The binder covers a surface of 2-iminobutanoate/2-iminopropanoate deaminase built mostly from loops. One stretch offers aromatic and proline rings, another offers serine, aspartate and threonine side chains, and a nearby strand supplies a glutamate.

Target sequence: MPIQRLQTNARMSQAVIANGFIFLAGQVASDTTADVAGQTAQIVAKIDALLKEAGSDKTRIVQATIWLADHKTFAEMNTVWDAWVPEGHAPARACVESALAFPPYTVEIGIIAAV

Starting binder, a 77-residue minibinder: SAEEELARLLQELHKAVKRGDVKAIKRIMKLIKGVRLSEEPRRKARSLYEQAIAAKSAEEVIAVAKQMLKEGYENLR

Folding the sequences together gives this model.
Amino acid sequence: MPIQRLQTNARMSQAVIANGFIFLAGQVASDTTADVAGQTAQIVAKIDALLKEAGSDKTRIVQATIWLADHKTFAEMNTVWDAWVPEGHAPARACVESALAFPPYTVEIGIIAAV
Amino acid sequence: SAEEELARLLQELHKAVKRGDVKAIKRIMKLIKGVRLSEEPRRKARSLYEQAIAAKSAEEVIAVAKQMLKEGYENLR
């Protein structure tokens, strides 16, 4: 099976499909003026759309990595995350603090899913 | 560099949008339009600036500015 790439530019692809898995680029909010919960909501909506484009869905997510600009926002992010994750389908998740590429971002989420 | 200039101006635009400062938004968007990026990002920035100038409400200016923030950070990432 060839490697498939979705929404590709010179620097990156938003999704790469290989060997039965889908690797999403780290997802960030489009409207960075939103608070942590609002940025998380935009991110999970983008994940839904990318997985659908790749022929999959959030029940097939196997791994999630969550980067928070400030670890103290963990509960605010989880309010959105916990409502979004389908019962019985929680992925292997890491959640850590890290400076993100640009200061207005408060959350970034990396996803690996099965096709 | 042009990317460093864009990143600095986008952070200022972000702040202006958060405080709802329409005059600052338009001024900063004009500066972003002038950053020496490649042709496609420059055309997009010019189009958004023209939309902000033509806008008939503060809400419309803010919406266009948010689109410029989105596209600007996508260009840098």

The binder makes contact through helices 1 and 4 and its terminal Arg77. All structures and outcomes here are computed predictions, not measurements. Each step mutates the incumbent, meaning the best binder so far.

## Step 1: V17Q/K66E

Binder Val17 rests on target Thr33, and Lys66 forms a salt bridge with target Asp31. The pair is predicted to be very harmful, and no reliable pose emerges. Glu66 would face an acid with like charge, a plausible cause, though losing the valine may also matter.

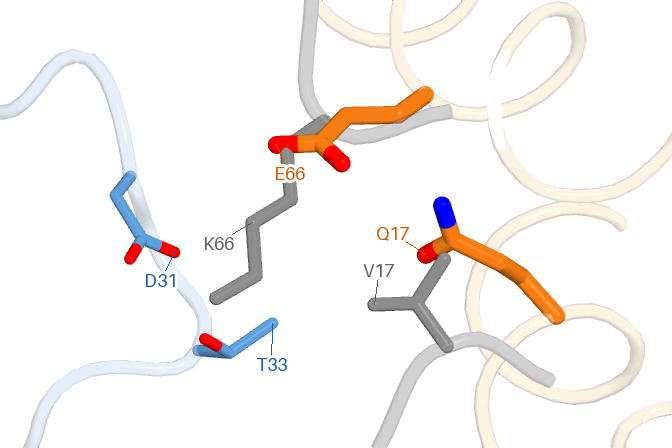
K66E and V17Q near target Asp31 and Thr33, with old side chains gray, new ones orange and target residues blue. Here and below, any dashes link polar atoms that lie close in one sampled model; the text goes by what most predictions agree on, which may be fewer bonds.

## Step 2: A7E/H14N

Binder Ala7 only grazes target Phe102, while His14 hydrogen-bonds to target Thr32 and lies against Thr33 and Pro104. This variant comes out ahead in the prediction and becomes the incumbent.

Glu7 now packs against Phe102, probably using its longer carbon stem. The smaller Asn14 keeps the hydrogen bond and Pro104 contact but leaves Thr33. Elsewhere, binder Tyr73 reaches Thr32, and target Arg11 trades its salt bridge with binder Glu3 for a backbone hydrogen bond with Arg77. Either mutation could be responsible.

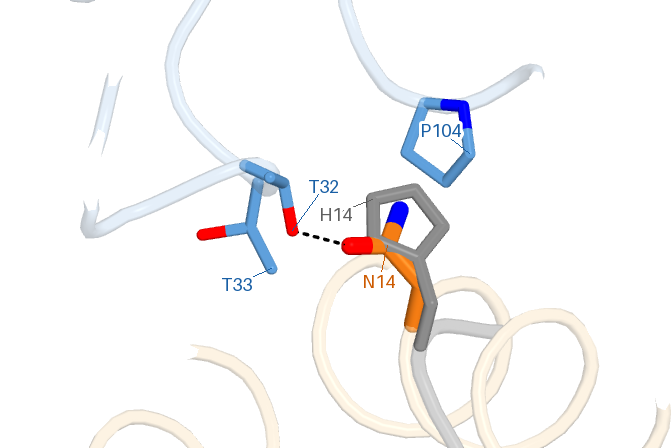
H14N beside target Thr32, Thr33 and Pro104.

## Step 3: I62K/N75F

Neither Ile62 nor Asn75, both in binder helix 4, has a lasting contact with the target. Changing them is predicted to be helpful, and both mutations are kept. The new side chains also stay clear of the target, and binder Tyr73 loses its touch on target Thr32, so the contacts do not explain the gain.

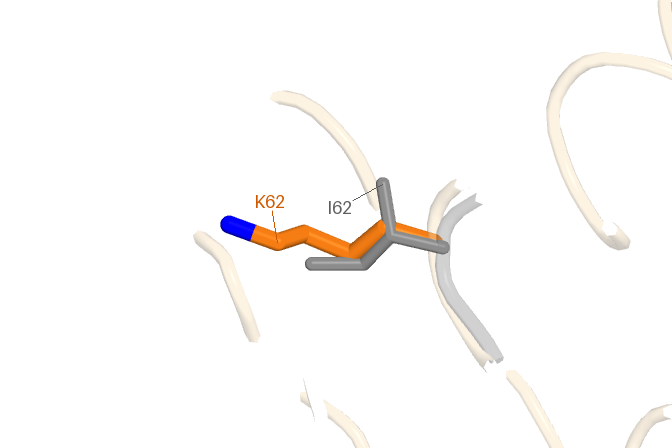
I62K, with no target residue near enough to draw.

## Step 4: Q11F/L76A

Binder Gln11 sits on target Pro103. Leu76 leans on target Phe102 and makes a backbone hydrogen bond with target Arg11. The result comes out far behind in the prediction, without a dependable pose. Alanine may be too short to cover Phe102, or phenylalanine too bulky beside Pro103.

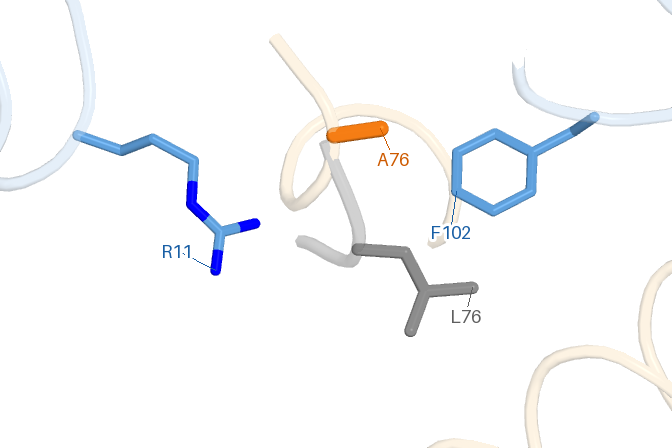
L76A overlaid on the incumbent's pose, with target Arg11 and Phe102.

## Step 5: Q11E/R77Q

Binder Gln11 touches target Pro103. Arg77 does much more, packing against target Val28, Phe102 and Tyr105, pairing with Glu108, and hydrogen-bonding to the Gly26 backbone. It also has the backbone bond with target Arg11. These mutations are predicted to be harmful.

Glu11 still meets Pro103, but Gln77 has only the Arg11 bond and a new hydrogen bond to Tyr105. The likely loss is arginine's combination of reach and positive charge.

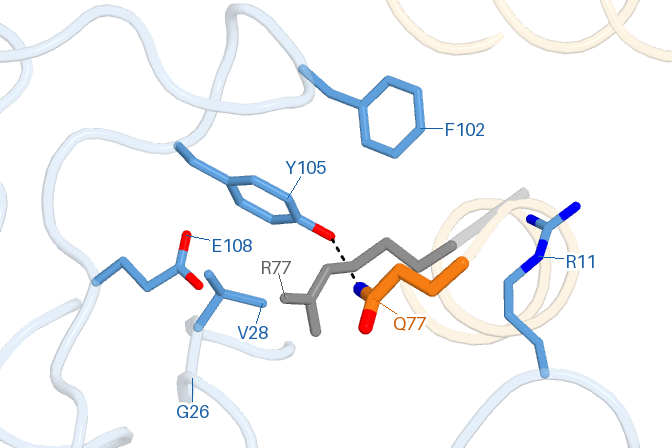
R77Q among target Arg11, Gly26, Val28, Phe102, Tyr105 and Glu108.

## Step 6: K70H/R77D

Binder Lys70 lies against target Ser30, and Arg77 holds its network around target Glu108. In the prediction this variant falls far behind, and its placement is uncertain. Aspartate would bring a short, negative side chain to an acidic site, which probably hurts whatever His70 does.

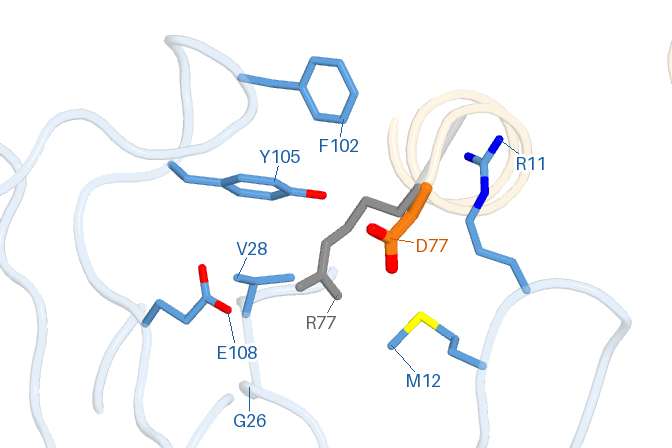
R77D overlaid on the incumbent's pose, with target Gly26, Val28, Phe102, Tyr105 and Glu108.

## Step 7: E74D/R77A

Binder Glu74 brushes target Ser30, while Arg77 spans target Gly26, Val28, Phe102, Tyr105 and Glu108. Shortening both is predicted to be very harmful. Asp74 has no steady partner, and Ala77 retains just the backbone bond with target Arg11. Emptying the arginine's site seems the larger loss.

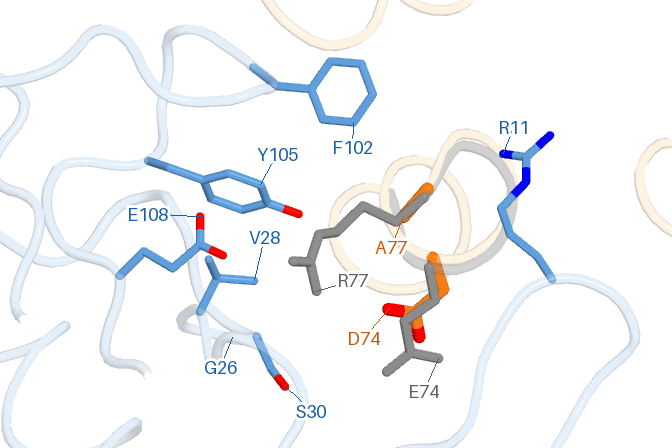
R77A and E74D with target Val28, Ser30, Phe102, Tyr105 and Glu108.

## Step 8: E7S/L69Y

Binder Glu7 packs against target Phe102, and Leu69 skims target Thr32 and Thr33. The variant comes out well behind in the prediction, with no trustworthy pose. Tyrosine may crowd the threonine loop, while serine probably offers Phe102 less surface.

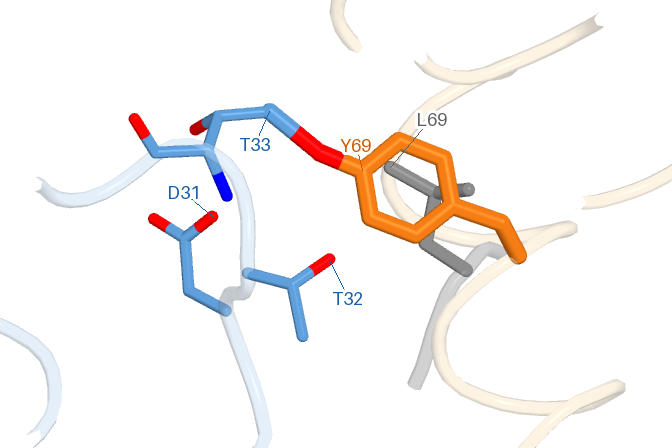
L69Y next to target Asp31, Thr32 and Thr33.

## Step 9: Y73F/L76F

Binder Tyr73 rests on target Phe102 and Pro104, and Leu76 also meets Phe102. Conservative as they look, the mutations are predicted to be strongly harmful, leaving the pose unresolved. The tyrosine hydroxyl may matter, or a rigid ring may not fit in leucine's place.

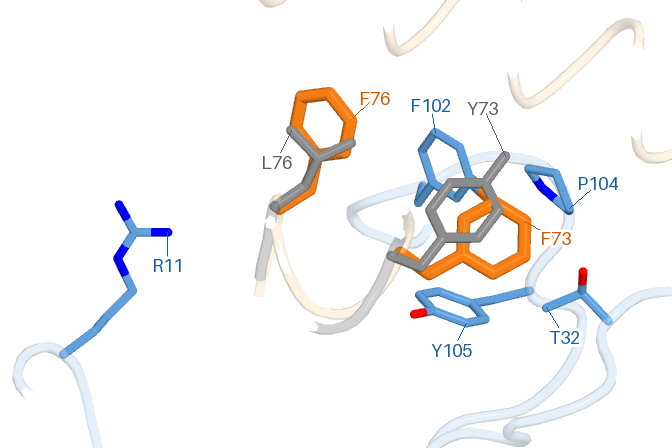
Y73F and L76F with target Arg11, Thr32, Phe102, Pro104 and Tyr105.

## Step 10: Q11L/L31K

Binder Gln11 contacts target Pro103, whereas Leu31, in helix 2, has no regular target partner. The pair comes out ahead in the prediction and is carried forward. Leu11 covers both Pro103 and Pro104, while Lys31 stays off the interface. A nonpolar side chain on two proline rings is the likeliest explanation, although Lys31 could help indirectly.

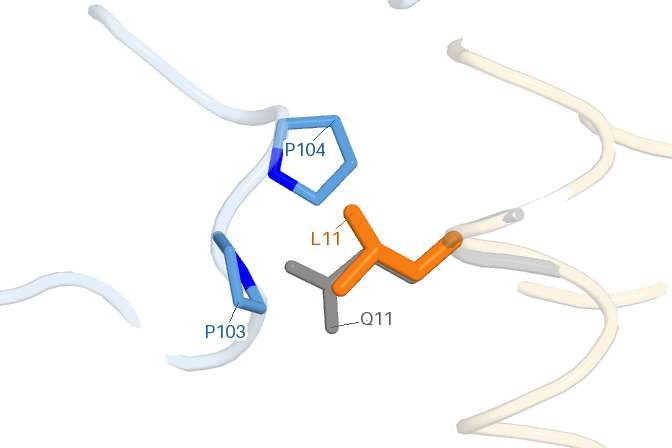
Q11L against target Pro103 and Pro104.

## Step 11: K70L/E74Q

Binder Lys70 packs against target Ser30, which Glu74 only just reaches. A very harmful effect is predicted. Leu70 still meets Ser30, and Gln74 loses the marginal contact, hardly enough to explain the drop. The two original charges, a helical turn apart, might stabilize each other.

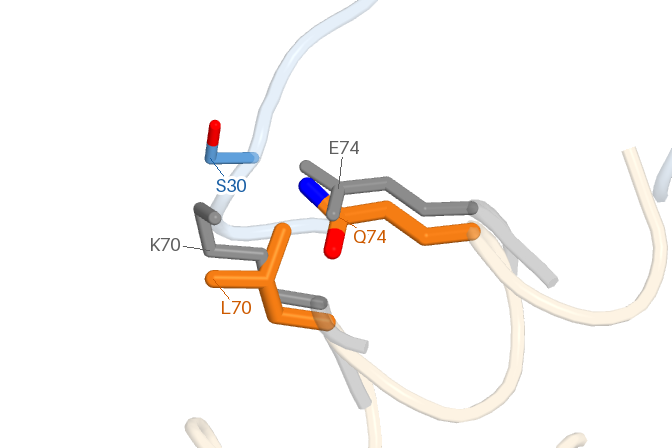
K70L and E74Q near target Ser30.

## Step 12: E7Y/K18E

Binder Glu7 lies on target Phe102, and Lys18 on target Thr33. This combination ends up far behind in the prediction.

Tyr7 keeps Phe102, adds Pro103 and hydrogen-bonds to the target Ala101 backbone, while Glu18 stays on Thr33. Binder Leu10 and Leu11 gain Phe102, and Glu3 again pairs with target Arg11. However, binder Asn14, Val17 and Tyr73 lose packing on Thr32, Thr33 and Pro104, respectively. The binder may be tilting off the threonine loop, trading established contacts for less useful ones.

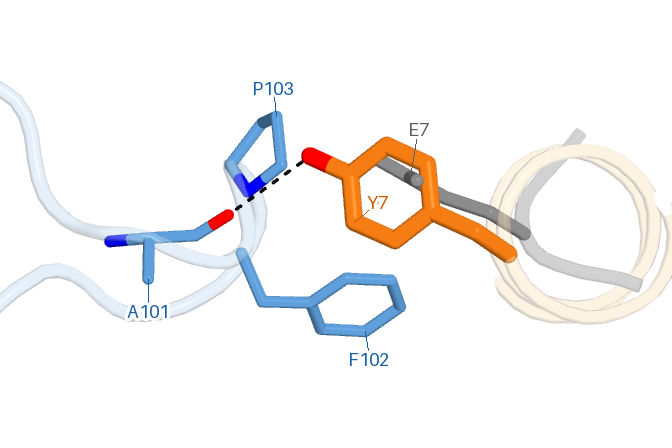
E7Y with target Ala101, Phe102 and Pro103.

## Step 13: L11Q/K18M

Binder Leu11 spans target Pro103 and Pro104, and Lys18 touches target Thr33. The change is predicted to be harmful. Met18 maintains its contact, but the restored Gln11 reaches only Pro103. This mirrors step 10 and supports leucine, though losing the lysine's charge may contribute.

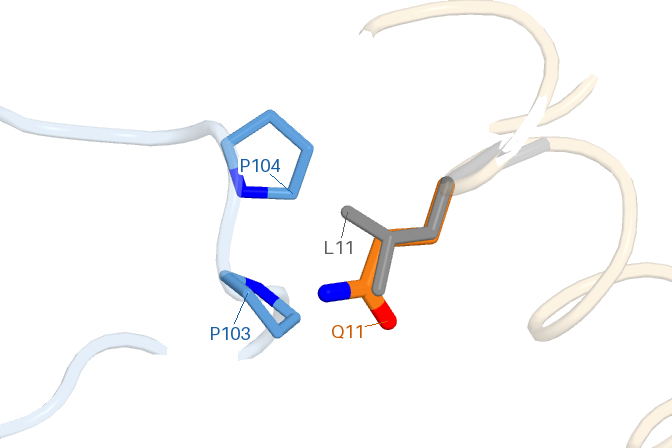
L11Q beside target Pro103 and Pro104.

## Step 14: L69T/L76E

Binder Leu69 lightly touches target Thr32 and Thr33, and Leu76 sits against target Phe102. The prediction puts this variant far behind and gives no convincing pose. Glutamate probably suits this nonpolar spot poorly, and threonine, branched near the backbone, may weaken helix 4.

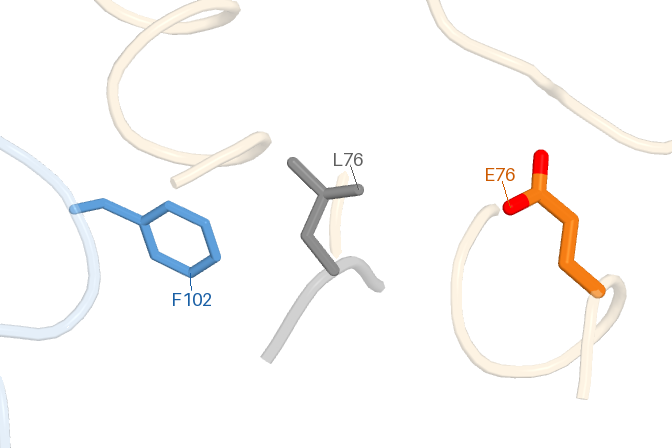
L76E overlaid on the incumbent's pose, with target Phe102.

## Step 15: K18Q/L76Q

Binder Lys18 meets target Thr33, while Leu76 has target Phe102 and the backbone bond with target Arg11. Two glutamines are predicted to be very harmful. All those contacts survive, and binder Asn14 even gains Thr33, so contacts alone give no explanation. A polar amide may simply be a poorer partner for Phe102.

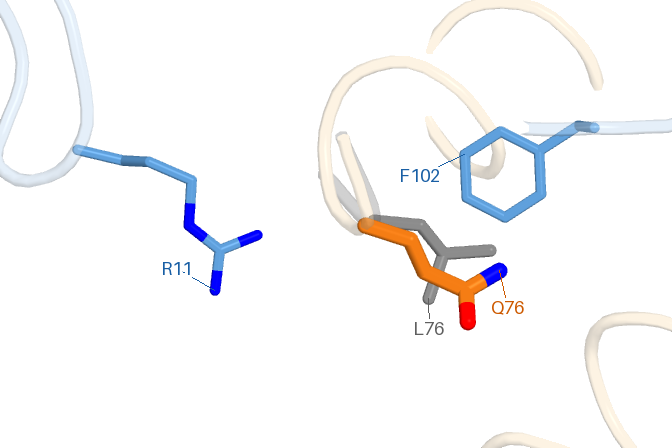
L76Q with target Arg11 and Phe102.

## Step 16: Y73K/L76I

In the current incumbent, binder Tyr73 touches target Thr32, Phe102, Pro104 and Tyr105, and Leu76 shares Phe102. The variant trails by a wide margin in the prediction, with no settled pose. Lysine would replace a broad ring with a charged chain, and isoleucine's different branching may add to the problem.

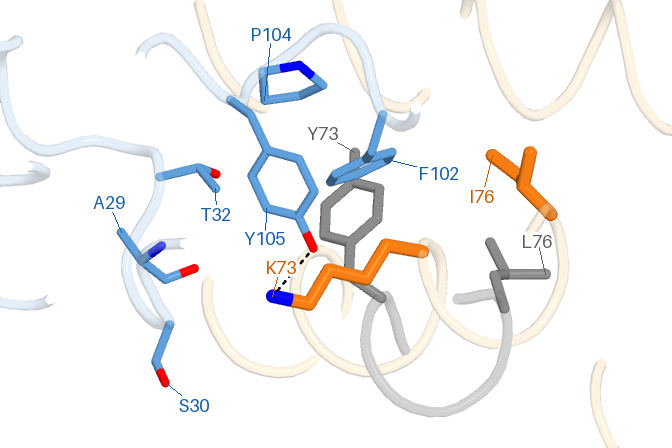
Y73K and L76I near target Ser30, Thr32, Phe102, Pro104 and Tyr105.

## Step 17: L11E/N14K

Binder Leu11 covers target Pro103 and Pro104, while Asn14 hydrogen-bonds to target Thr32 and also touches Pro104. These mutations are predicted to be highly harmful, and no credible pose results. Glutamate likely covers the prolines less well, and lysine may be too long to preserve the Thr32 bond.

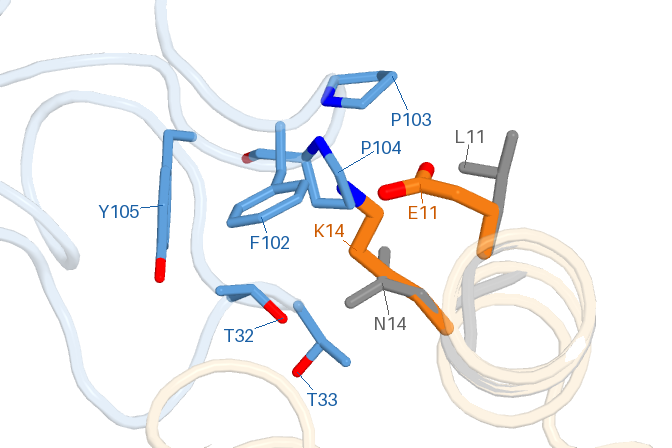
N14K and L11E overlaid on the incumbent's pose, with target Thr32, Thr33, Phe102, Pro103 and Pro104.

## The resulting design

The best design is the one from step 10, carrying A7E/Q11L/H14N/L31K/I62K/N75F. It comes out far ahead of the start in the prediction, with a confidently modelled interface.

Final binder: SAEEELERLLLELNKAVKRGDVKAIKRIMKKIKGVRLSEEPRRKARSLYEQAIAAKSAEEVKAVAKQMLKEGYEFLR

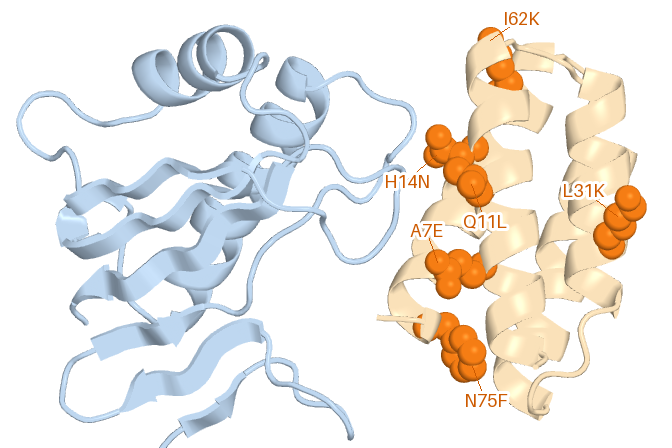
The final complex, with the target pale blue, the binder pale orange and side chains that differ from the start as orange spheres.

Because mutations came in pairs, individual preferences are inferences. The predictions favor a long, positive Arg77 that reaches target Glu108 and the Gly26 backbone. They also favor covering target Phe102 through Tyr105 with binder Tyr73, Leu76, Leu11 and the stem of Glu7. Along target Ser30 through Thr33, they favor a compact hydrogen-bonding Asn14, a small nonpolar Val17 and lysines at binder positions 18, 66 and 70.

The predictions disfavor acids at binder positions 66 and 77, polar side chains at 11 and 76, and extra bulk at 7 and 69. Even variants with similar replacements for Tyr73 or Leu76 fare poorly, suggesting that shape matters there as much as hydrophobicity.